# Reading the interface of a minibinder for a head-tail adaptor protein

The starting design was a 90-residue minibinder that laid a sheet and its neighboring loops against a head-tail adaptor protein from Chloroflexota.

Target sequence: MRINDKPINPGELRTPITLKKRTVTTDAGGFKTEVYTNVATVYARWQNAHGREVWTADMAGAIAPATVLIRYLADIDESWVVDKNGEIFEIVSIDNIMERNEYLEIKVKRLKAG

Starting binder: EREVTAEELLELLEEGAFEIRKQPNGNTYNIHVKYEGKKYVLDIWINGKGDLDFNVINEETKDAIEFTEEEQKELRKTLKKVLKKFLEAQ

On the binder's third strand, Val41 and Asp43 rested against target Tyr43, while Trp45 packed on target Arg71 and hydrogen-bonded to the backbone of target Tyr72. On the fourth strand, Asp53 formed a salt bridge with that arginine, Asn55 hydrogen-bonded to the backbone of target Pro10 and Leu13, and Ile57 lay against target Arg14 and Tyr43.

Two binder loops completed the site. In one, Gln23 and Pro24 met the target strand running from Val39 to Thr41. In the other, Lys62 touched target Pro16, Asp63 paired with target Arg14, and Ala64 sat on target Gly11.

All structures and binding outcomes here were computed, and none was measured. Each trial mutated the best design so far, the incumbent, and was compared with it.

## Trial 1: Asn27→Ile

The Asn27→Ile variant was expected to bind about as tightly as the starting design. The loop asparagine had no steady contact with the target, whereas isoleucine packed on target Leu73. Pairing two hydrophobic side chains is chemically reasonable, but this new contact brought no clear gain, and the mutation was not kept.

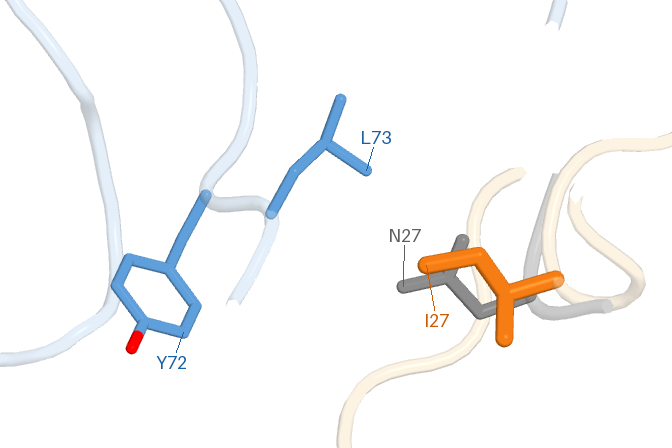
Asn27→Ile near target Tyr72 and Leu73, with the old side chain in gray, the new one in orange and target residues in blue. Dashes in these pictures mark polar contacts in a single prediction; only those that persist from model to model count as bonds in the text.

## Trial 2: Lys62→Glu

With Lys62→Glu, predicted affinity rose far above the incumbent's. Like the lysine, glutamate packed on target Pro16, but it also made a backbone hydrogen bond to target Arg14. The pose shifted, bringing binder Pro24 onto target Ala40 and binder Trp45 onto target Pro10.

Replacing a positive charge with a negative one near an arginine may have let this loop settle more comfortably, although no salt bridge from Glu62 appeared. This variant became the incumbent.

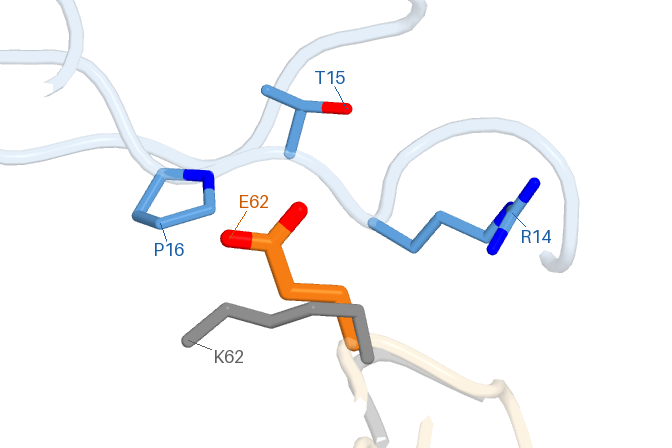
Lys62→Glu beside target Arg14, Thr15 and Pro16.

## Trial 3: Ile57→Leu

Ile57→Leu sharply worsened predicted binding. Isoleucine had packed against target Arg14 and Tyr43 from the fourth strand; with leucine, the binder could no longer be placed reliably. The two residues are isomers, but isoleucine branches closer to the backbone and favors strands more strongly. Shape therefore seemed to matter beyond hydrophobicity, and Ile57 stayed.

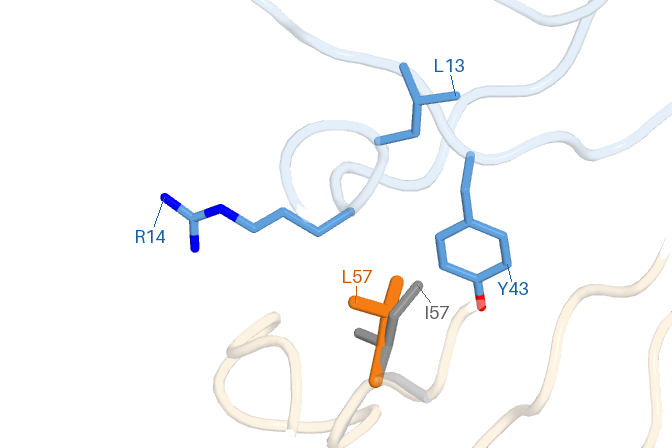
Ile57→Leu, overlaid on the earlier pose, with target Leu13, Arg14 and Tyr43.

## Trial 4: Thr28→Ala + Trp45→Tyr

In the Thr28→Ala + Trp45→Tyr variant, the modelled association was weaker than in the incumbent. Alanine gave up the threonine's faint touch on target Arg71. Trp45 had by then been spanning target Pro10, Leu13 and Arg71. Tyrosine kept the arginine and lost the others, instead packing on target Tyr72 and hydrogen-bonding to the backbone of target Asn101.

Binder Asp53 also gained packing on Arg71. The new contacts evidently did not compensate, but the cost could not be assigned to either mutation. Both were dropped.

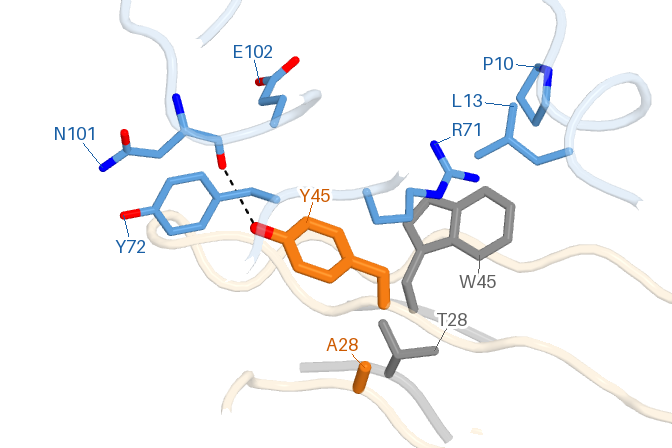
Trp45→Tyr and Thr28→Ala, with target Pro10, Leu13, Arg71, Tyr72, Asn101 and Glu102.

## Trial 5: Asn25→Tyr + Trp45→Phe + Asp51→Glu

The binder carrying Asn25→Tyr + Trp45→Phe + Asp51→Glu underperformed the incumbent in predicted binding. Asn25 had packed on target Leu73 and shared a backbone-to-backbone hydrogen bond with target Ala74. Tyrosine kept Leu73 and reached target Val39, but the hydrogen bond disappeared.

Phe45 retained only target Arg71, though binder Asp53 picked up target Pro10. Position 51 had no steady contact with either side chain. With several changes entangled, the cause remained open, and none was kept.

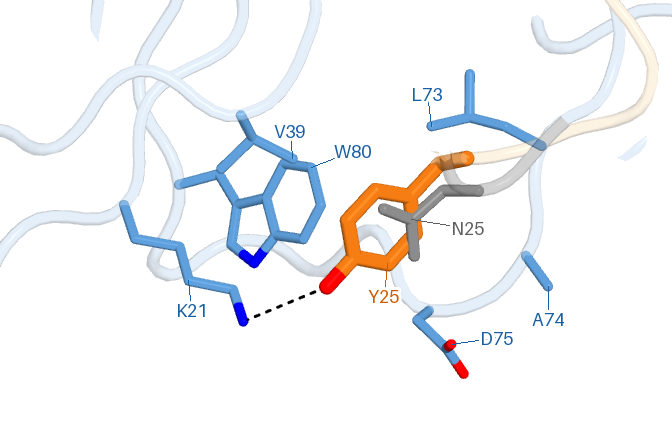
Asn25→Tyr among target Lys21, Val39, Leu73, Ala74, Asp75 and Trp80.

## Trial 6: Gln23→His + Asp43→Pro + Glu59→Tyr

For Gln23→His + Asp43→Pro + Glu59→Tyr, the computed binding outlook was strongly negative, and no dependable pose emerged. Gln23 had hydrogen-bonded to the backbone of target Thr41, Asp43 had packed on target Tyr43, and Glu59 had grazed that ring. Proline lacks the backbone NH used in sheet pairing, making it a plausible but unproven culprit in the third strand. The incumbent stood.

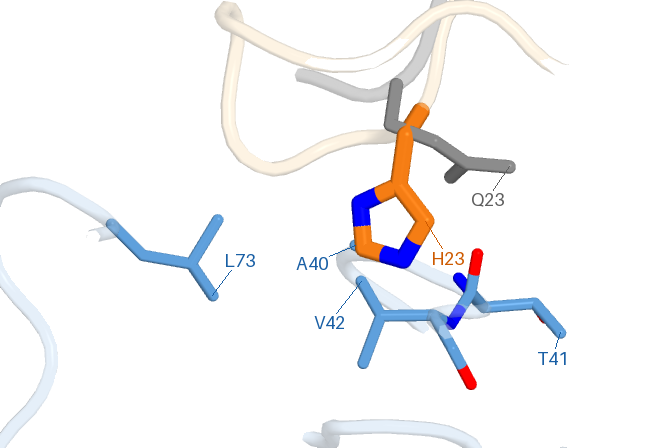
Gln23→His, overlaid on the earlier pose, with target Ala40, Thr41, Val42 and Leu73.

## Trial 7: Val41→Leu + Asn55→Ser + Glu59→Arg

One would have expected the Val41→Leu + Asn55→Ser + Glu59→Arg variant to bind far more weakly than the incumbent. Its position on the target was unresolved. Val41 and, marginally, Glu59 had touched target Tyr43, while Asn55 had bonded to the backbone of target Pro10 and Leu13. Serine may have been too short for that job, but the altered packing and reversed charge beside Tyr43 were also suspects. All were discarded.

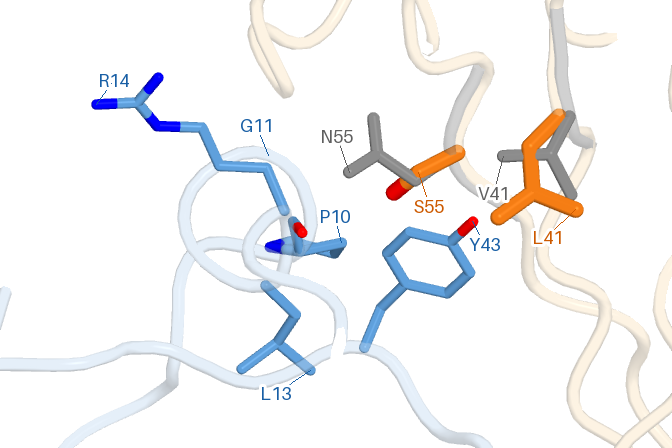
Asn55→Ser and Val41→Leu, overlaid on the earlier pose, with target Pro10, Gly11, Leu13, Arg14 and Tyr43.

## Trial 8: Asp43→Met + Trp45→Ser

Relative to the incumbent, Asp43→Met + Trp45→Ser lowered predicted affinity greatly and left no credible docking arrangement. Both positions lay on the third strand, with Asp43 against target Tyr43 and Trp45 against target Pro10, Leu13 and Arg71. Serine offers little of an aromatic ring's packing surface, which could explain the loss, although methionine's share was unknown. Neither was retained.

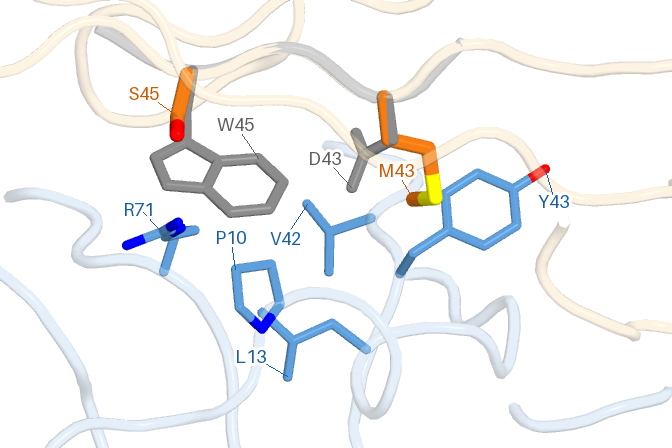
Trp45→Ser and Asp43→Met, overlaid on the earlier pose, with target Pro10, Leu13, Val42, Tyr43 and Arg71.

## Trial 9: Ile57→Phe

Ile57→Phe made modelled binding much worse, and the complex lost its well-defined pose. A rigid ring may not have fitted where isoleucine nestled against target Arg14 and Tyr43. Together with the leucine result, this suggested a site that was particular about shape. Ile57 again stayed.

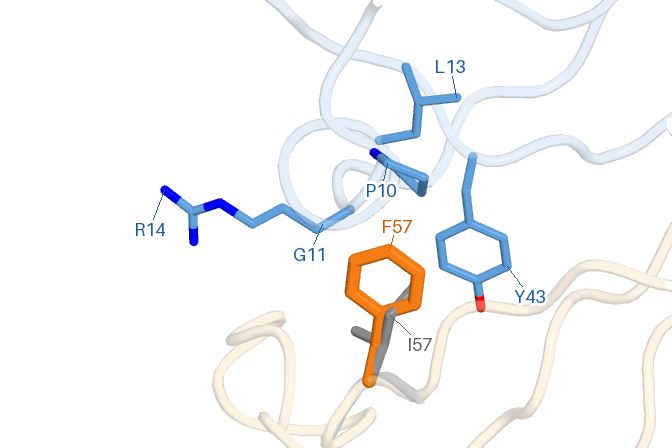
Ile57→Phe, overlaid on the earlier pose, with target Pro10, Gly11, Leu13, Arg14 and Tyr43.

## Trial 10: Val41→Ala + Phe54→Tyr

In the Val41→Ala + Phe54→Tyr variant, predicted binding was far weaker than in the incumbent, with no trustworthy placement. Alanine trimmed the side chain that had packed on target Tyr43. Phe54, on the fourth strand, had only brushed target Pro10, so its added hydroxyl might have acted through the binder's own fold. The effects could not be separated, and both mutations were dropped.

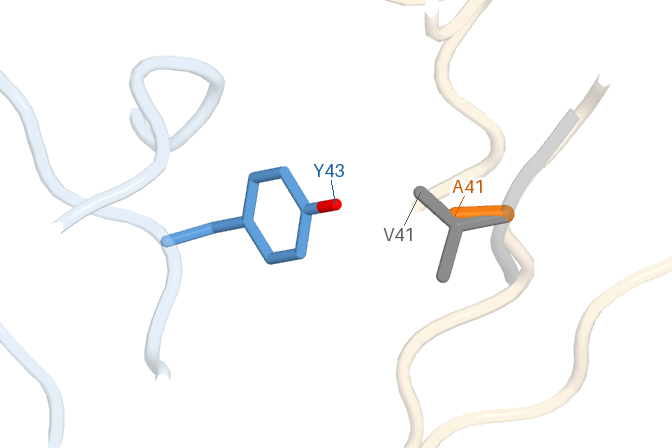
Val41→Ala, overlaid on the earlier pose, beside target Tyr43.

## Trial 11: Ile57→Val + Ala64→Val

The binder carrying Ile57→Val + Ala64→Val fell far short of the incumbent in computed binding and had no settled pose. Val57 preserved isoleucine's branching but offered one carbon less to target Arg14 and Tyr43. Val64 added bulk where alanine had sat against target Gly11. A gap at one site or crowding at the other could have been responsible, and neither change went forward.

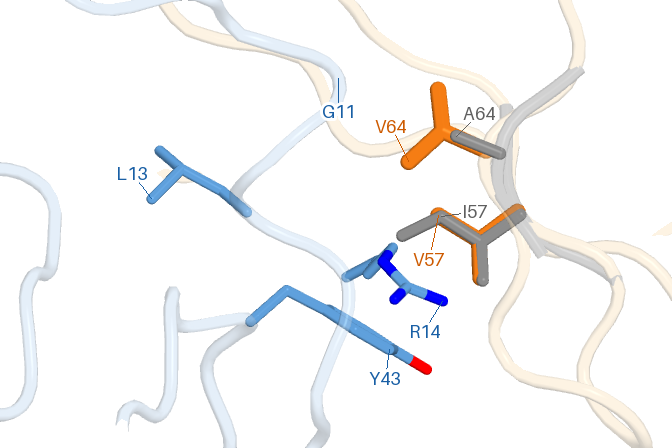
Ile57→Val and Ala64→Val, overlaid on the earlier pose, with target Gly11, Leu13, Arg14 and Tyr43.

## Trial 12: Asn25→Val + Ala64→Ser

For Asn25→Val + Ala64→Ser, the predicted binding outlook was positive. Val25 exchanged the asparagine's contacts with target Leu73 and Ala74 for hydrophobic packing on target Val39. Ser64 still packed on target Gly11 and added a hydrogen bond to its backbone, a natural role for a small polar residue facing glycine.

Binder Trp45 lost touch with target Pro10, so that contact was apparently dispensable. Either mutation or both may have supplied the gain, and the pair joined Glu62 in the new incumbent.

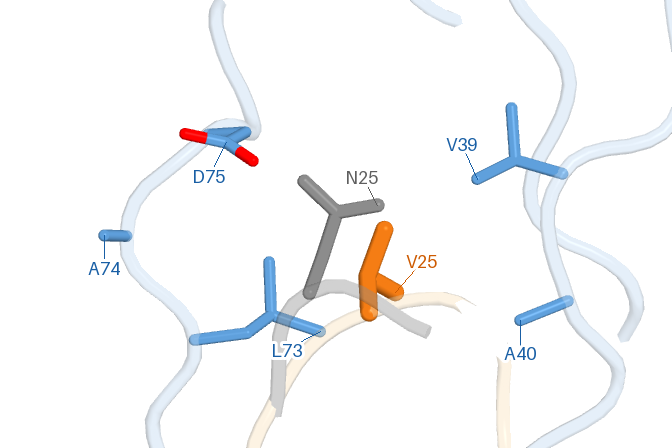
Asn25→Val near target Val39, Ala40, Leu73, Ala74 and Asp75.

## Trial 13: Gln23→Asn + Val25→Tyr + Ile57→Tyr

The Gln23→Asn + Val25→Tyr + Ile57→Tyr variant was expected to bind far less tightly than the incumbent. No convincing complex was obtained. The mutations shortened the side chain bonded to the backbone of target Thr41, enlarged the one on target Val39, and put a ring where Ile57 had met target Arg14 and Tyr43. The earlier phenylalanine result made position 57 a likely contributor, without clearing the others. All were rejected.

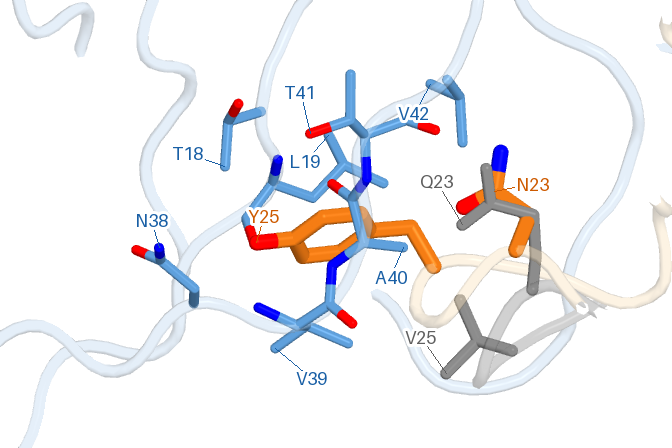
Val25→Tyr and Gln23→Asn, overlaid on the earlier pose, with target Thr18, Leu19 and Asn38 through Val42.

## Trial 14: Asp53→Trp

With Asp53→Trp, predicted affinity dropped far below the incumbent's. Aspartate had both packed on target Arg71 and formed a salt bridge with it. Tryptophan still packed there and also reached target Pro10, but it could not pair with the charge. The extra surface appeared to be a poor trade for the salt bridge, though bulk may also have hurt. Asp53 stayed.

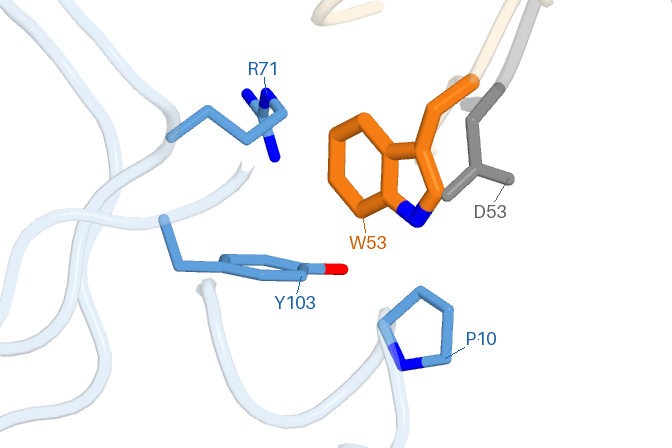
Asp53→Trp with target Pro10, Arg71 and Tyr103.

## Trial 15: Pro24→Ala + Val41→Leu + Glu62→Phe

Pro24→Ala + Val41→Leu + Glu62→Phe severely worsened modelled binding and left the binder's placement uncertain. Pro24 had packed on target Ala40, Val41 on target Tyr43, and Glu62 on target Pro16, with a backbone hydrogen bond to target Arg14. Undoing the earlier gain at position 62 was one possible cause, alongside a looser loop and altered strand packing. The incumbent was unchanged.

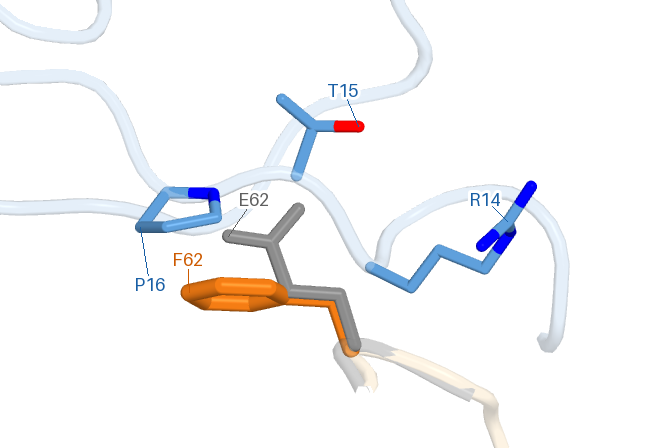
Glu62→Phe, overlaid on the earlier pose, with target Arg14, Thr15 and Pro16.

## Trial 16: Asn30→His + Trp45→Tyr + Asp53→Glu

In the Asn30→His + Trp45→Tyr + Asp53→Glu variant, the predicted association was stronger than in the incumbent. On the second strand, Asn30 had scarcely reached target Thr41, whereas the histidine ring packed on both Thr41 and target Tyr43. Tyr45 kept target Arg71 but gave up the tryptophan's contact with target Glu102. Glu53 preserved both the packing and the salt bridge with Arg71.

Binder Gln23 also gained packing on target Thr41, and binder Pro24 on target Val39. Fuller coverage of that strand was a plausible explanation, but no mutation was isolated. Tyr45 had also appeared in the weaker variant of trial 4, so it could not be called beneficial by itself. All three were carried forward.

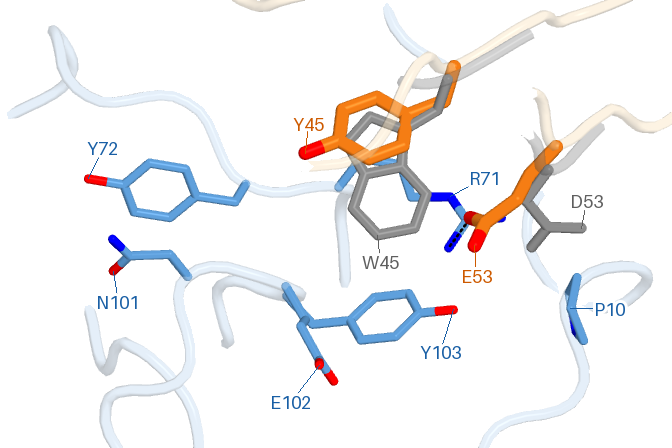
Trp45→Tyr and Asp53→Glu, with target Pro10, Arg71, Tyr72, Asn101, Glu102 and Tyr103.

## The resulting design

The best design overall carried Asn25→Val + Asn30→His + Trp45→Tyr + Asp53→Glu + Lys62→Glu + Ala64→Ser. It was predicted to bind far better than the starting design, through a confidently modelled interface.

Final binder: EREVTAEELLELLEEGAFEIRKQPVGNTYHIHVKYEGKKYVLDIYINGKGDLEFNVINEETEDSIEFTEEEQKELRKTLKKVLKKFLEAQ

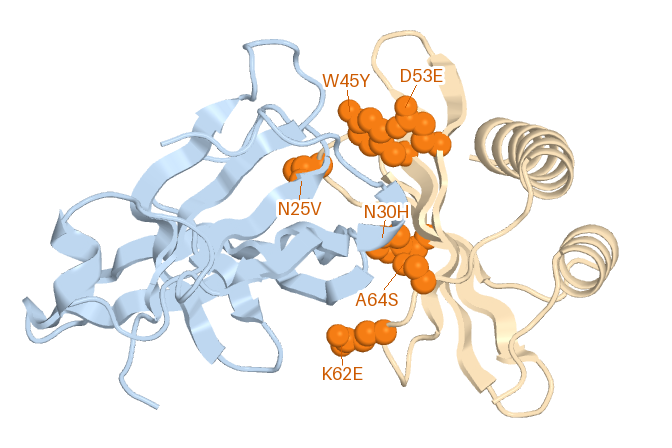
The whole final complex, with the target in pale blue, the binder in pale orange and the side chains that differ from the start as orange spheres.

## What this target wants from a binder

The predictions favored a closely fitted patch around target Tyr43 and Arg14. Binder Ile57 was its clearest requirement, since leucine and phenylalanine each caused a large predicted loss alone. Val41, Asp43 and His30 also packed on Tyr43, though their individual importance was not isolated.

They also favored acidic residues near the target's arginines: aspartate or glutamate at binder position 53 for Arg71, Asp63 paired with Arg14, and glutamate over lysine at 62. An aromatic residue at 45, tryptophan or tyrosine depending on context, supplied packing on Arg71.

Around these, the favored design reached the target's backbone with polar residues: Gln23 to Thr41, Asn55 to Leu13 and Ser64 to Gly11. Binder Pro24 and Val25 gave compact hydrophobic cover to target Val39.

The predictions argued most directly against reshaping Ile57 or trading the acid at 53 for a bulky ring. Combined mutations added more tentative warnings against changing Val41, placing proline in the third strand or shrinking position 45 to serine. Throughout, an added contact was no guarantee of better predicted binding.